# Redesigning a minibinder against UPF0102 protein cgR_1859

The target was UPF0102 protein cgR_1859 from Corynebacterium glutamicum.

Target sequence: MKTQKQYLGAFGEDVALQQYLDDQATLLDRNVRYSCGELDLIVRLASGVVVFVEVKTRRGSAFDSAAAVNNQKMLRMRRAAALWLEGKPYTPIRFDVVAIVLDPHTGRPGITVYEDVEHGAR

Starting binder sequence: MRVREFFFDFSSSSSSSAASKRRFRRNLKELLEEFDEFVASGGDDDDDDDISPAELRLLILRMLLLAAQ

Computed backbone of the complex, before any changes:
Amino acid sequence: MKTQKQYLGAFGEDVALQQYLDDQATLLDRNVRYSCGELDLIVRLASGVVVFVEVKTRRGSAFDSAAAVNNQKMLRMRRAAALWLEGKPYTPIRFDVVAIVLDPHTGRPGITVYEDVEHGAR
Amino acid sequence: MRVREFFFDFSSSSSSSAASKRRFRRNLKELLEEFDEFVASGGDDDDDDDISPAELRLLILRMLLLAAQ
């Protein structure tokens, strides 16, 4: 049975997934859990690139810019991705972070997508 | 890294398939049903979130209304 925080997270993940599907991506897997780490969403872009997505959901006003993935979480994501890729044919990969900001008064989530976070910001 | 910011807009996405939108609506309906059972059972709030059950329910309902357009 889910907690309220888990329902909030599931809602945010559904919103995030729809954004990738709107961009012609396909869902490969979700909620993948290993002892070393976990992956919220795994999608394949129209380009063929496989994207491992971390979804962060919180209450706030839209476009809060504070949603960074720390180095420890990034390491856990890379470890989980390596396990998920084991035995599969080579494919280019990417890591994204999606921040979903919920404001109950407006009814429309704010969405920030940080694409390709492994290569750092410029 | 590239950063994109926007509001969710289900109706303006011209590239999404009807099947994809139907899946989204179905998933939200299932989530709402599960959440209503959780609340009706007196659900234990183990997490210290600032969003109330009523507020979360309202967000899910508003998304379903948007997806019905």
């Amino acid at each position: 049975m889910k907690t309220q925080k888990q329902y909030l997270g599931a809602f945010g993940e559904d919103v995030a997934l729809q954004q990738y599907l709107d961009d012609q991506a396909t869902l490969l897997d979700r909620n993948v859990r290993y002892s070393c780490g976990e992956l919220d969403l795994i999608v394949r872009l129209a380009s063929g690139v496989v994207v491992f997505v971390e979804v962060k959901t919180r209450r706030g006003s839209a476009f809060d810019s504070a949603a960074a993935v720390n180095n420890q979480k990034m390491l856990r994501m890379r470890r989980a991705a390596a396990l998920w890729l084991e035995g599969k044919p080579y494919t280019p990969i990417r890591f994204d972070v999606v921040a979903i900001v919920l404001d109950p008064h407006t009814g429309r989530p704010g969405i920030t997508v940080y694409e390709d976070v492994e290569h750092g910001a410029r | 890294m590239r950063v994109r910011e926007f509001f969710f807009d289900f109706s303006s996405s011209s590239s999404s398939s009807a099947a994809s939108k139907r899946r989204f609506r179905r998933n939200l309906k299932e989530l709402l049903e599960e959440f209503d059972e959780f609340v009706a059972s007196g659900g234990d709030d183990d997490d210290d979130d600032d969003i109330s059950p009523a507020e979360l329910r309202l967000l899910i309902l508003r998304m379903l209304l948007l997806a019905a357009q």

All complexes described here were modelled, and every binding outcome is a prediction drawn from those models, not a measurement.

## Phe7Tyr + Leu31Arg + Asp46Glu

The binder variant Phe7Tyr + Leu31Arg + Asp46Glu underperformed the starting design in silico, leaving that design as the incumbent. Leu31, in the binder's first helix, had packed against target Tyr7, Ala10 and Phe11. Arginine gave up the aromatic partners for a salt bridge to target Asp14 and lay near the like charges of target Lys2 and Arg30, plausibly a poor exchange. The binder's new Tyr7 added contact with target Arg108, while position 46 had no lasting contact in either form.

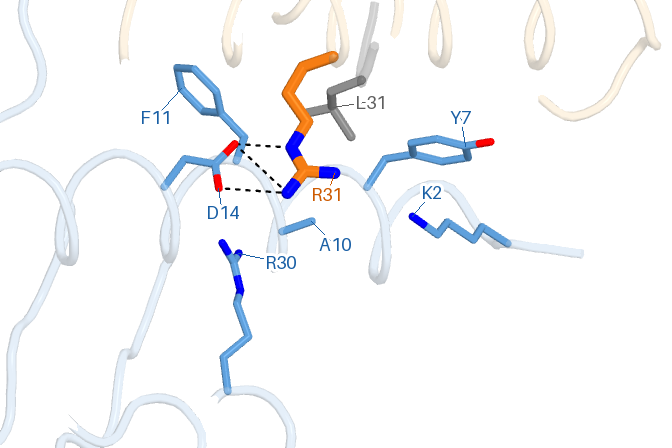
Leu31Arg near target Tyr7, Phe11 and Asp14, with the old side chain gray, the new one orange and target residues blue. Throughout, dashed lines are the polar contacts of just the one model drawn; only those that persist from model to model count as bonds in the text.

## Phe7Tyr + Ser15Lys + Glu34Asp

With Phe7Tyr + Ser15Lys + Glu34Asp, computed binding went up, and the variant became the incumbent. Tyrosine in the binder's strand kept phenylalanine's packing on target Phe63 and Gly110. Lys15 lost the serine's hydrogen bond to the backbone of target Asp22, and the shorter Asp34 held target Tyr7 but lost the salt bridge to target Lys2. These contacts did not explain the gain.

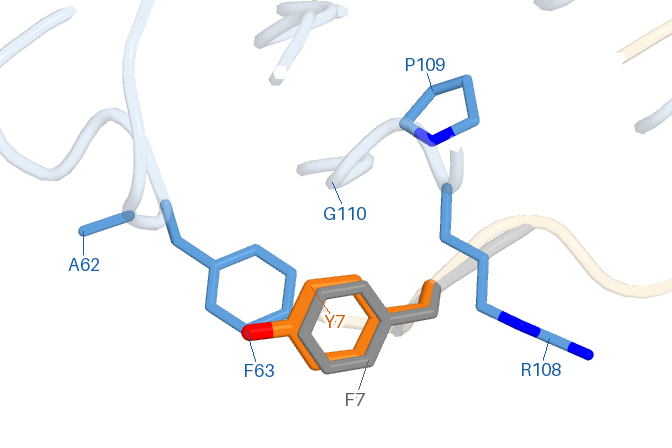
Phe7Tyr beside target Phe63, Arg108 and Gly110.

## Val3Ile + Ser11Asp

Val3Ile + Ser11Asp was predicted to be neutral, and the incumbent stayed. Both branched side chains at strand position 3 rested on target Tyr114, so the extra carbon found no new partner. Loop position 11 remained without a stable target contact.

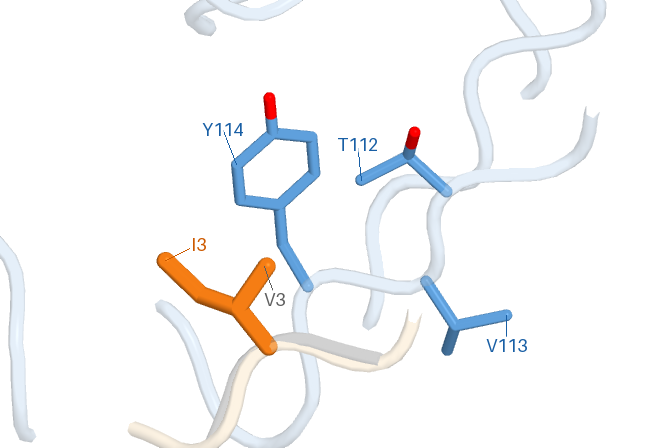
Val3Ile beside target Tyr114.

## Leu31Arg + Pro53Ala

Leu31Arg + Pro53Ala ranked far lower than the incumbent and was dropped. Arg31 again traded packing on target Tyr7 and Phe11 for the Asp14 salt bridge, close to target Lys2 and Arg30. In the binder's second helix, Ala53 replaced proline's packing on target Gln4 with a backbone hydrogen bond, and Leu56 lost target Tyr7. Thinner coverage of the target's aromatic rings may have contributed.

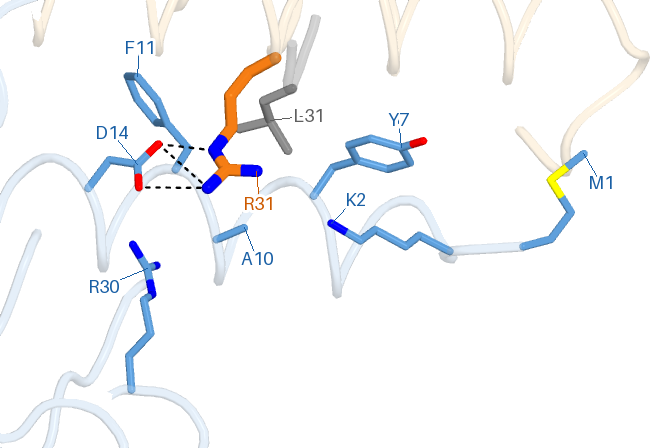
Leu31Arg among target Lys2, Tyr7, Phe11, Asp14 and Arg30.

## Tyr7Leu + Phe8Tyr + Phe10Arg + Leu56Asn

The modelled interface deteriorated sharply with Tyr7Leu + Phe8Tyr + Phe10Arg + Leu56Asn, and the incumbent remained. The variant could not be placed reliably, so only the former contacts offered clues. Binder Phe8 had nestled among target Val15, Gln18, Gln19, Pro109 and Ile111, where a hydroxyl might be hard to accommodate. Binder Tyr7 had covered target Phe63, Phe10 had met target Gln18, and Leu56 had packed on target Tyr7 and Leu8. No single edit could be blamed.

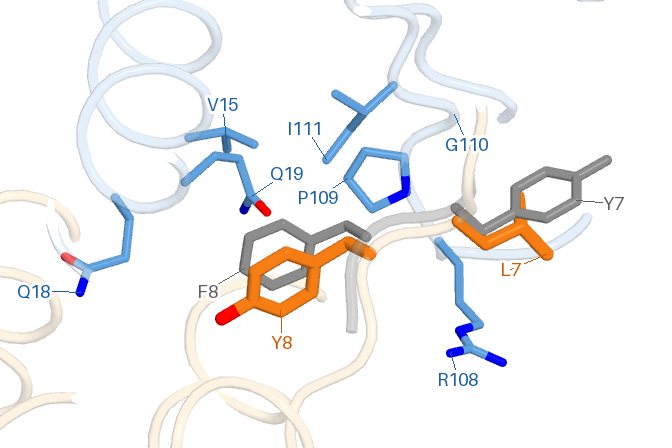
Phe8Tyr and Tyr7Leu near target Val15, Gln19, Pro109 and Ile111.

## Lys21Gly + Phe24Tyr + Ile51Phe + Leu58Phe

Lys21Gly + Phe24Tyr + Ile51Phe + Leu58Phe was predicted to be strongly deleterious and was set aside, with no dependable binding arrangement. Binder Phe24 had lain against target Asp14, Val15 and Gln18, and loop residue Ile51 against target Leu8, Arg59 and Pro104. Either site may have been sensitive to shape. Binder Lys21 and Leu58 had been peripheral, although glycine can destabilize a helix without touching the target.

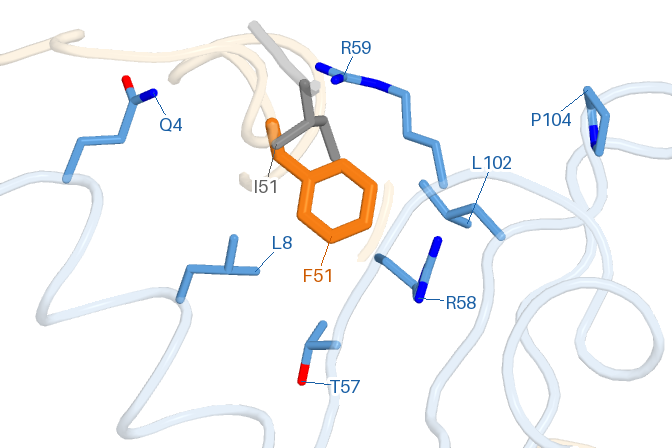
Ile51Phe near target Leu8, Arg59 and Pro104.

## Leu31Arg + Pro53Ala + Ile60Met + Leu64Ile

Leu31Arg + Pro53Ala + Ile60Met + Leu64Ile outperformed the incumbent in silico and replaced it. Arg31 bridged to target Asp14 and remained near target Arg30, though no longer near Lys2. Ala53 only grazed target Gln4. Met60 packed on target Phe11 as isoleucine had, and position 64 stayed off the interface.

Because Leu31Arg + Pro53Ala alone had fared much worse, the recovery belonged to Ile60Met and Leu64Ile as a pair. Flexible methionine may have fitted the target's Phe11 better once Leu31 had left it.

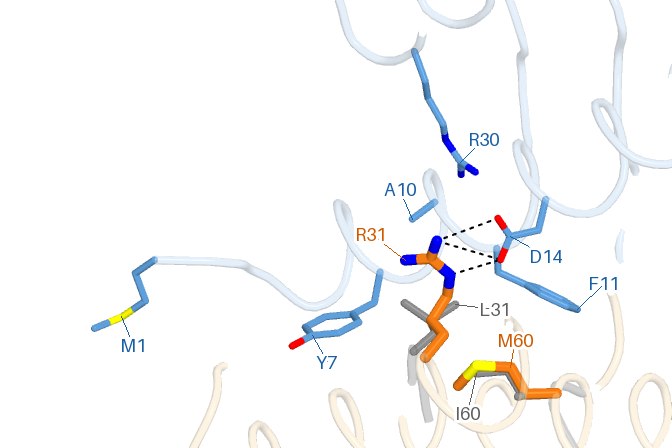
Leu31Arg and Ile60Met around target Phe11 and Asp14.

## Phe6Tyr + Phe38Tyr + Ile51Lys + Arg62Lys

Computed binding went down with Phe6Tyr + Phe38Tyr + Ile51Lys + Arg62Lys, which was not kept. Both tyrosines preserved the earlier packing, Tyr6 added a hydrogen bond to target Gln19, and Lys62 still bonded to the backbone of target Pro104. Lys51, however, lost isoleucine's packing on target Leu8 and Leu102 and its backbone bond to target Gln4. Charge at this nonpolar site was a plausible liability, though binder Asp9 also lost its salt bridge to target Arg108.

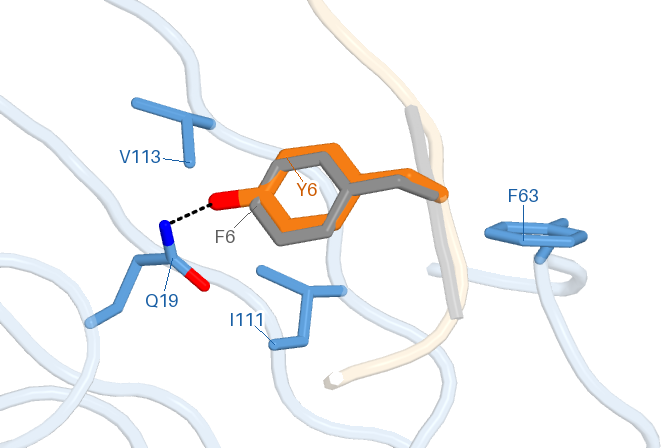
Phe6Tyr beside target Gln19, Ile111 and Val113.

## Arg4Met + Glu5Trp + Phe8Glu + Phe38Gln

Arg4Met + Glu5Trp + Phe8Glu + Phe38Gln severely underperformed in silico, yielded no trustworthy complex and was discarded. Methionine could not reproduce binder Arg4's salt bridge to target Glu115, and tryptophan added bulk where Glu5 had met target Phe63 and Thr112. Glu8 introduced charge where a ring had packed on target Val15 and Ile111, while Gln38 removed the ring lying against target Tyr7. Any of these could have mattered.

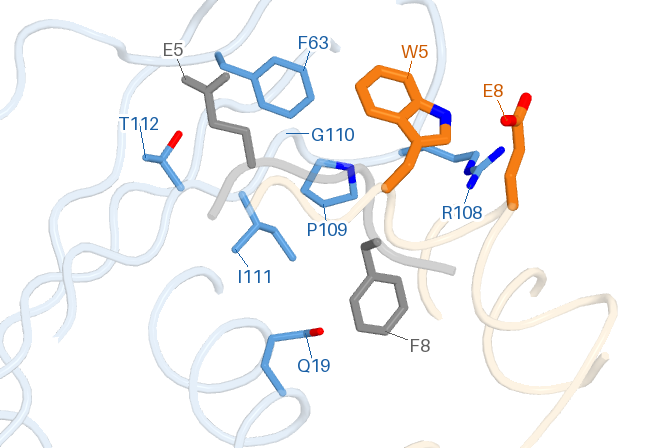
Phe8Glu and Glu5Trp, laid onto the earlier design's pose, near target Phe63, Pro109, Ile111 and Thr112.

## Ile51Leu

Ile51Leu alone ranked far lower, so isoleucine stayed. Leucine retained the backbone bond to target Gln4 and the packing on target Leu8 and Leu102, and also reached target Arg59. Far away, binder Met1, Glu5 and Phe6 lost contact with target Gly120, Phe63 and Gln19, respectively, while the loop around binder Lys15 gained contacts. The local contacts did not account for the penalty, but moving the side chain's branch point may have shifted the binder's overall seating.

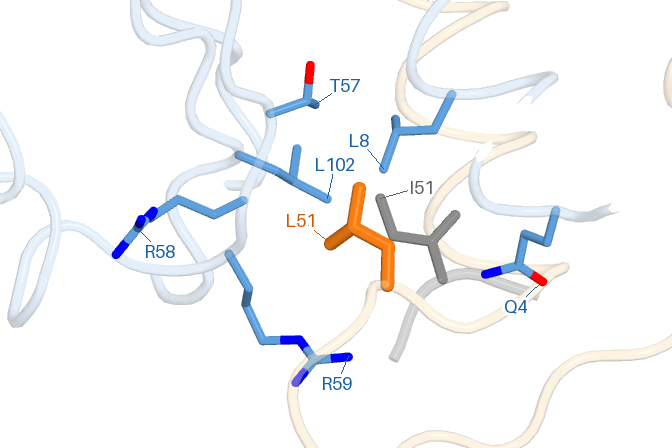
Ile51Leu among target Leu8, Arg59 and Leu102.

## Tyr7Phe + Ser16Ile + Phe24Ile + Leu59Val

Tyr7Phe + Ser16Ile + Phe24Ile + Leu59Val sent computed binding steeply down and was rejected, its placement uncertain. Isoleucine could not supply binder Ser16's hydrogen bond to target Asp22, and Ile24 removed the ring facing target Asp14 and Gln18. Valine shortened a side chain that had spanned target Phe11, Leu102 and Pro104. Both helix edits also introduced β-branching, which helices tend to disfavor. The return to Phe7 seemed the mildest change.

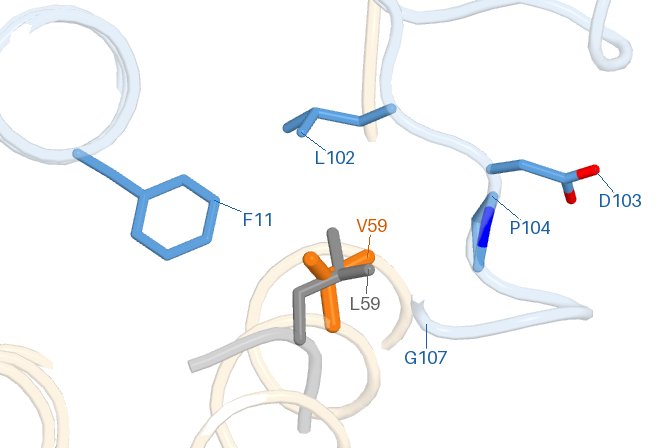
Leu59Val near target Phe11, Leu102 and Pro104.

## Asp44Gly

The modelled interface improved with Asp44Gly, giving a new incumbent. Position 44, in the binder's acidic loop, only brushed target Gln4 before and after. Its neighbors did more: Asp45 gained a backbone hydrogen bond to target Gln4, and Asp48 gained a backbone bond and a salt bridge to target Lys5. Glycine's flexibility probably let the loop settle against the target helix, outweighing the loss of binder Ser16's bond to target Asp22.

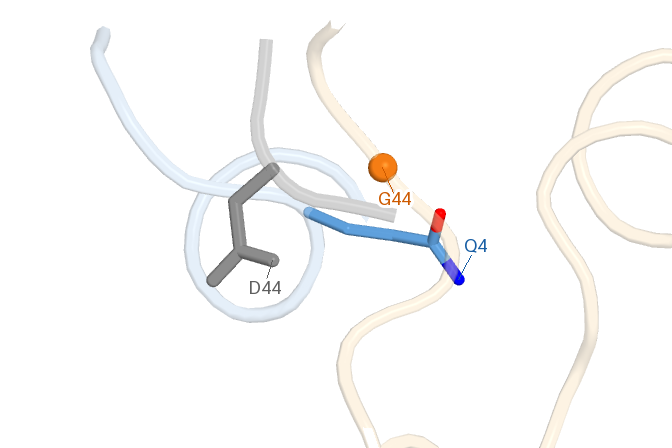
Asp44Gly near target Gln4.

## Ser11Asp

Ser11Asp on its own ranked level with the incumbent and was not adopted. Serine had skimmed target Asp22, whereas aspartate held no contact, and binder Arg62 slipped off target Gly107. As before, this loop position seemed to contribute little.

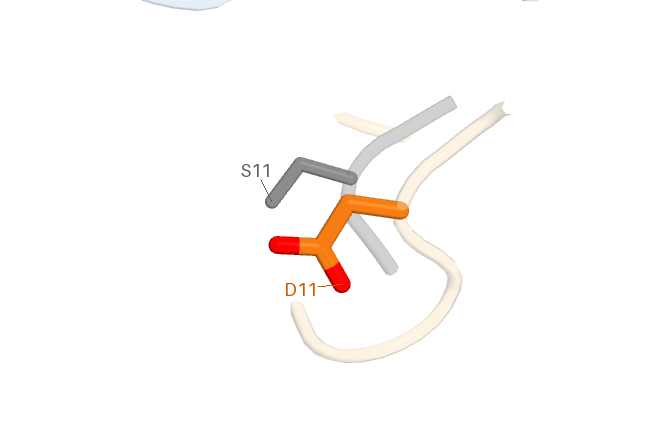
Ser11Asp, with no target residue close enough to be drawn.

## Phe24Leu

Phe24Leu was predicted to be highly deleterious, and the incumbent held. Leucine still touched target Asp14 and Gln18, but binder Phe8 lost target Gln18 and Gln19, and binder Tyr7 lost target Gly110. Gains elsewhere, including binder Arg31 on target Phe11, did not compensate. The Phe24 ring may therefore have helped to seat the binder's Phe8 region, consistent with the poor showing of the variants carrying tyrosine or isoleucine here.

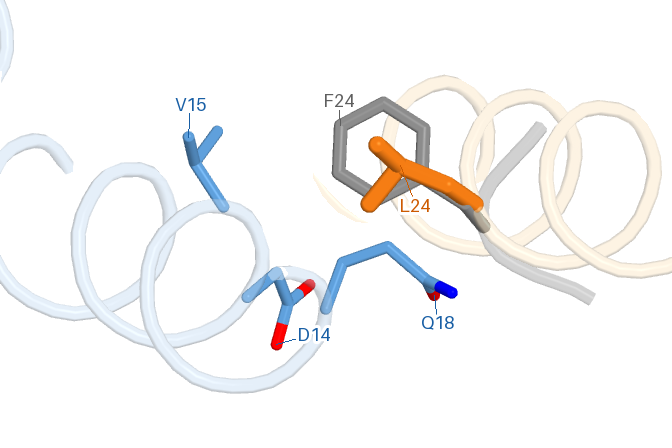
Phe24Leu against target Asp14, Val15 and Gln18.

## Asp50Pro + Ser52Thr

Asp50Pro + Ser52Thr left computed binding essentially unchanged and was not carried forward. Pro50 kept the backbone bond to target Arg59 and added packing on target Leu8, while Thr52, like serine, hardly reached target Gln4. Binder Ile51 exchanged target Pro104 for Arg59, and Asp48 lost its backbone bond to target Lys5. Gains and losses in the loop apparently cancelled.

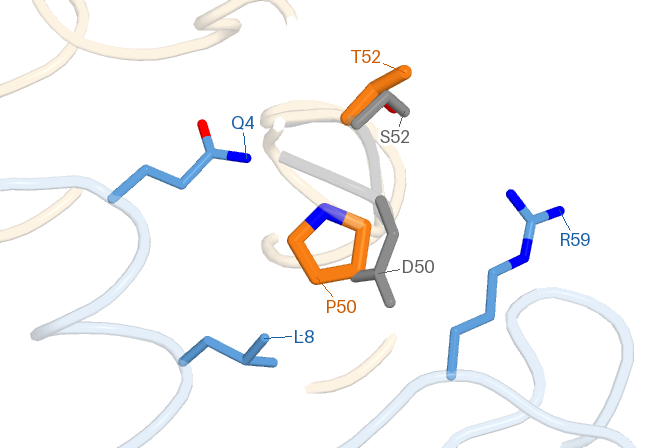
Asp50Pro and Ser52Thr near target Gln4, Leu8 and Arg59.

## Arg31Leu + Leu59Met

Arg31Leu + Leu59Met ranked higher and became the incumbent. Restored Leu31 surrendered the salt bridge to target Asp14, but regained target Tyr7 and Phe11 and escaped the like charge of target Arg30. Met59 kept leucine's contacts with target Phe11, Leu102 and Pro104 and extended to Asp103 and Gly107. Both edits plausibly improved packing, though their contributions were not separated.

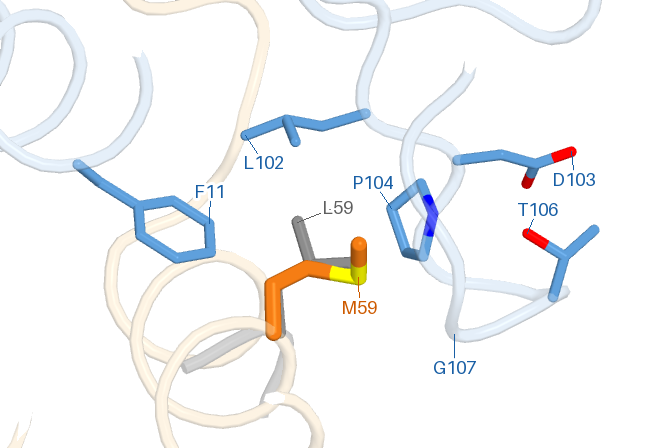
Leu59Met among target Phe11, Leu102, Asp103, Pro104 and Gly107.

## The final design and the target's preferences

That variant was the best overall, with a confidently modelled interface, and it far outperformed the starting design in silico. It carried Phe7Tyr + Ser15Lys + Glu34Asp + Asp44Gly + Pro53Ala + Leu59Met + Ile60Met + Leu64Ile.

Final binder sequence: MRVREFYFDFSSSSKSSAASKRRFRRNLKELLEDFDEFVASGGGDDDDDDISAAELRLMMLRMILLAAQ

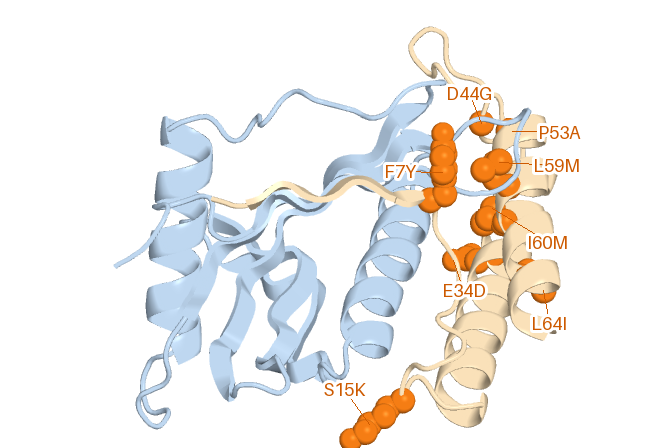
The whole final complex, with the target pale blue, the binder pale orange and side chains that differ from the start as orange spheres.

The predictions favored a binder strand that paired through its backbone with target Ile111, Val113 and Glu115. Aromatic side chains at binder positions 6 to 8 covered the adjoining surface, flanked by salt bridges from binder Arg4 to target Glu115 and binder Asp9 to target Arg108. Around target Tyr7, Leu8 and Phe11, the models favored nonpolar coverage from binder Leu31, Phe35, Phe38 and Leu56, with methionines at 59, 60 and 63. An acidic loop with glycine at 44 suited target Gln4 and Lys5.

The clearest predicted requirements were binder Phe24 and Ile51, where even leucine was very costly. Replacing binder Phe8 or shortening position 59 also looked risky, although both were tested only alongside other edits. Arginine at 31 appeared in a successful variant only with changes at 60 and 64. Overall, the predictions favored preserving the shape of the packed side chains and avoiding charge at those nonpolar sites.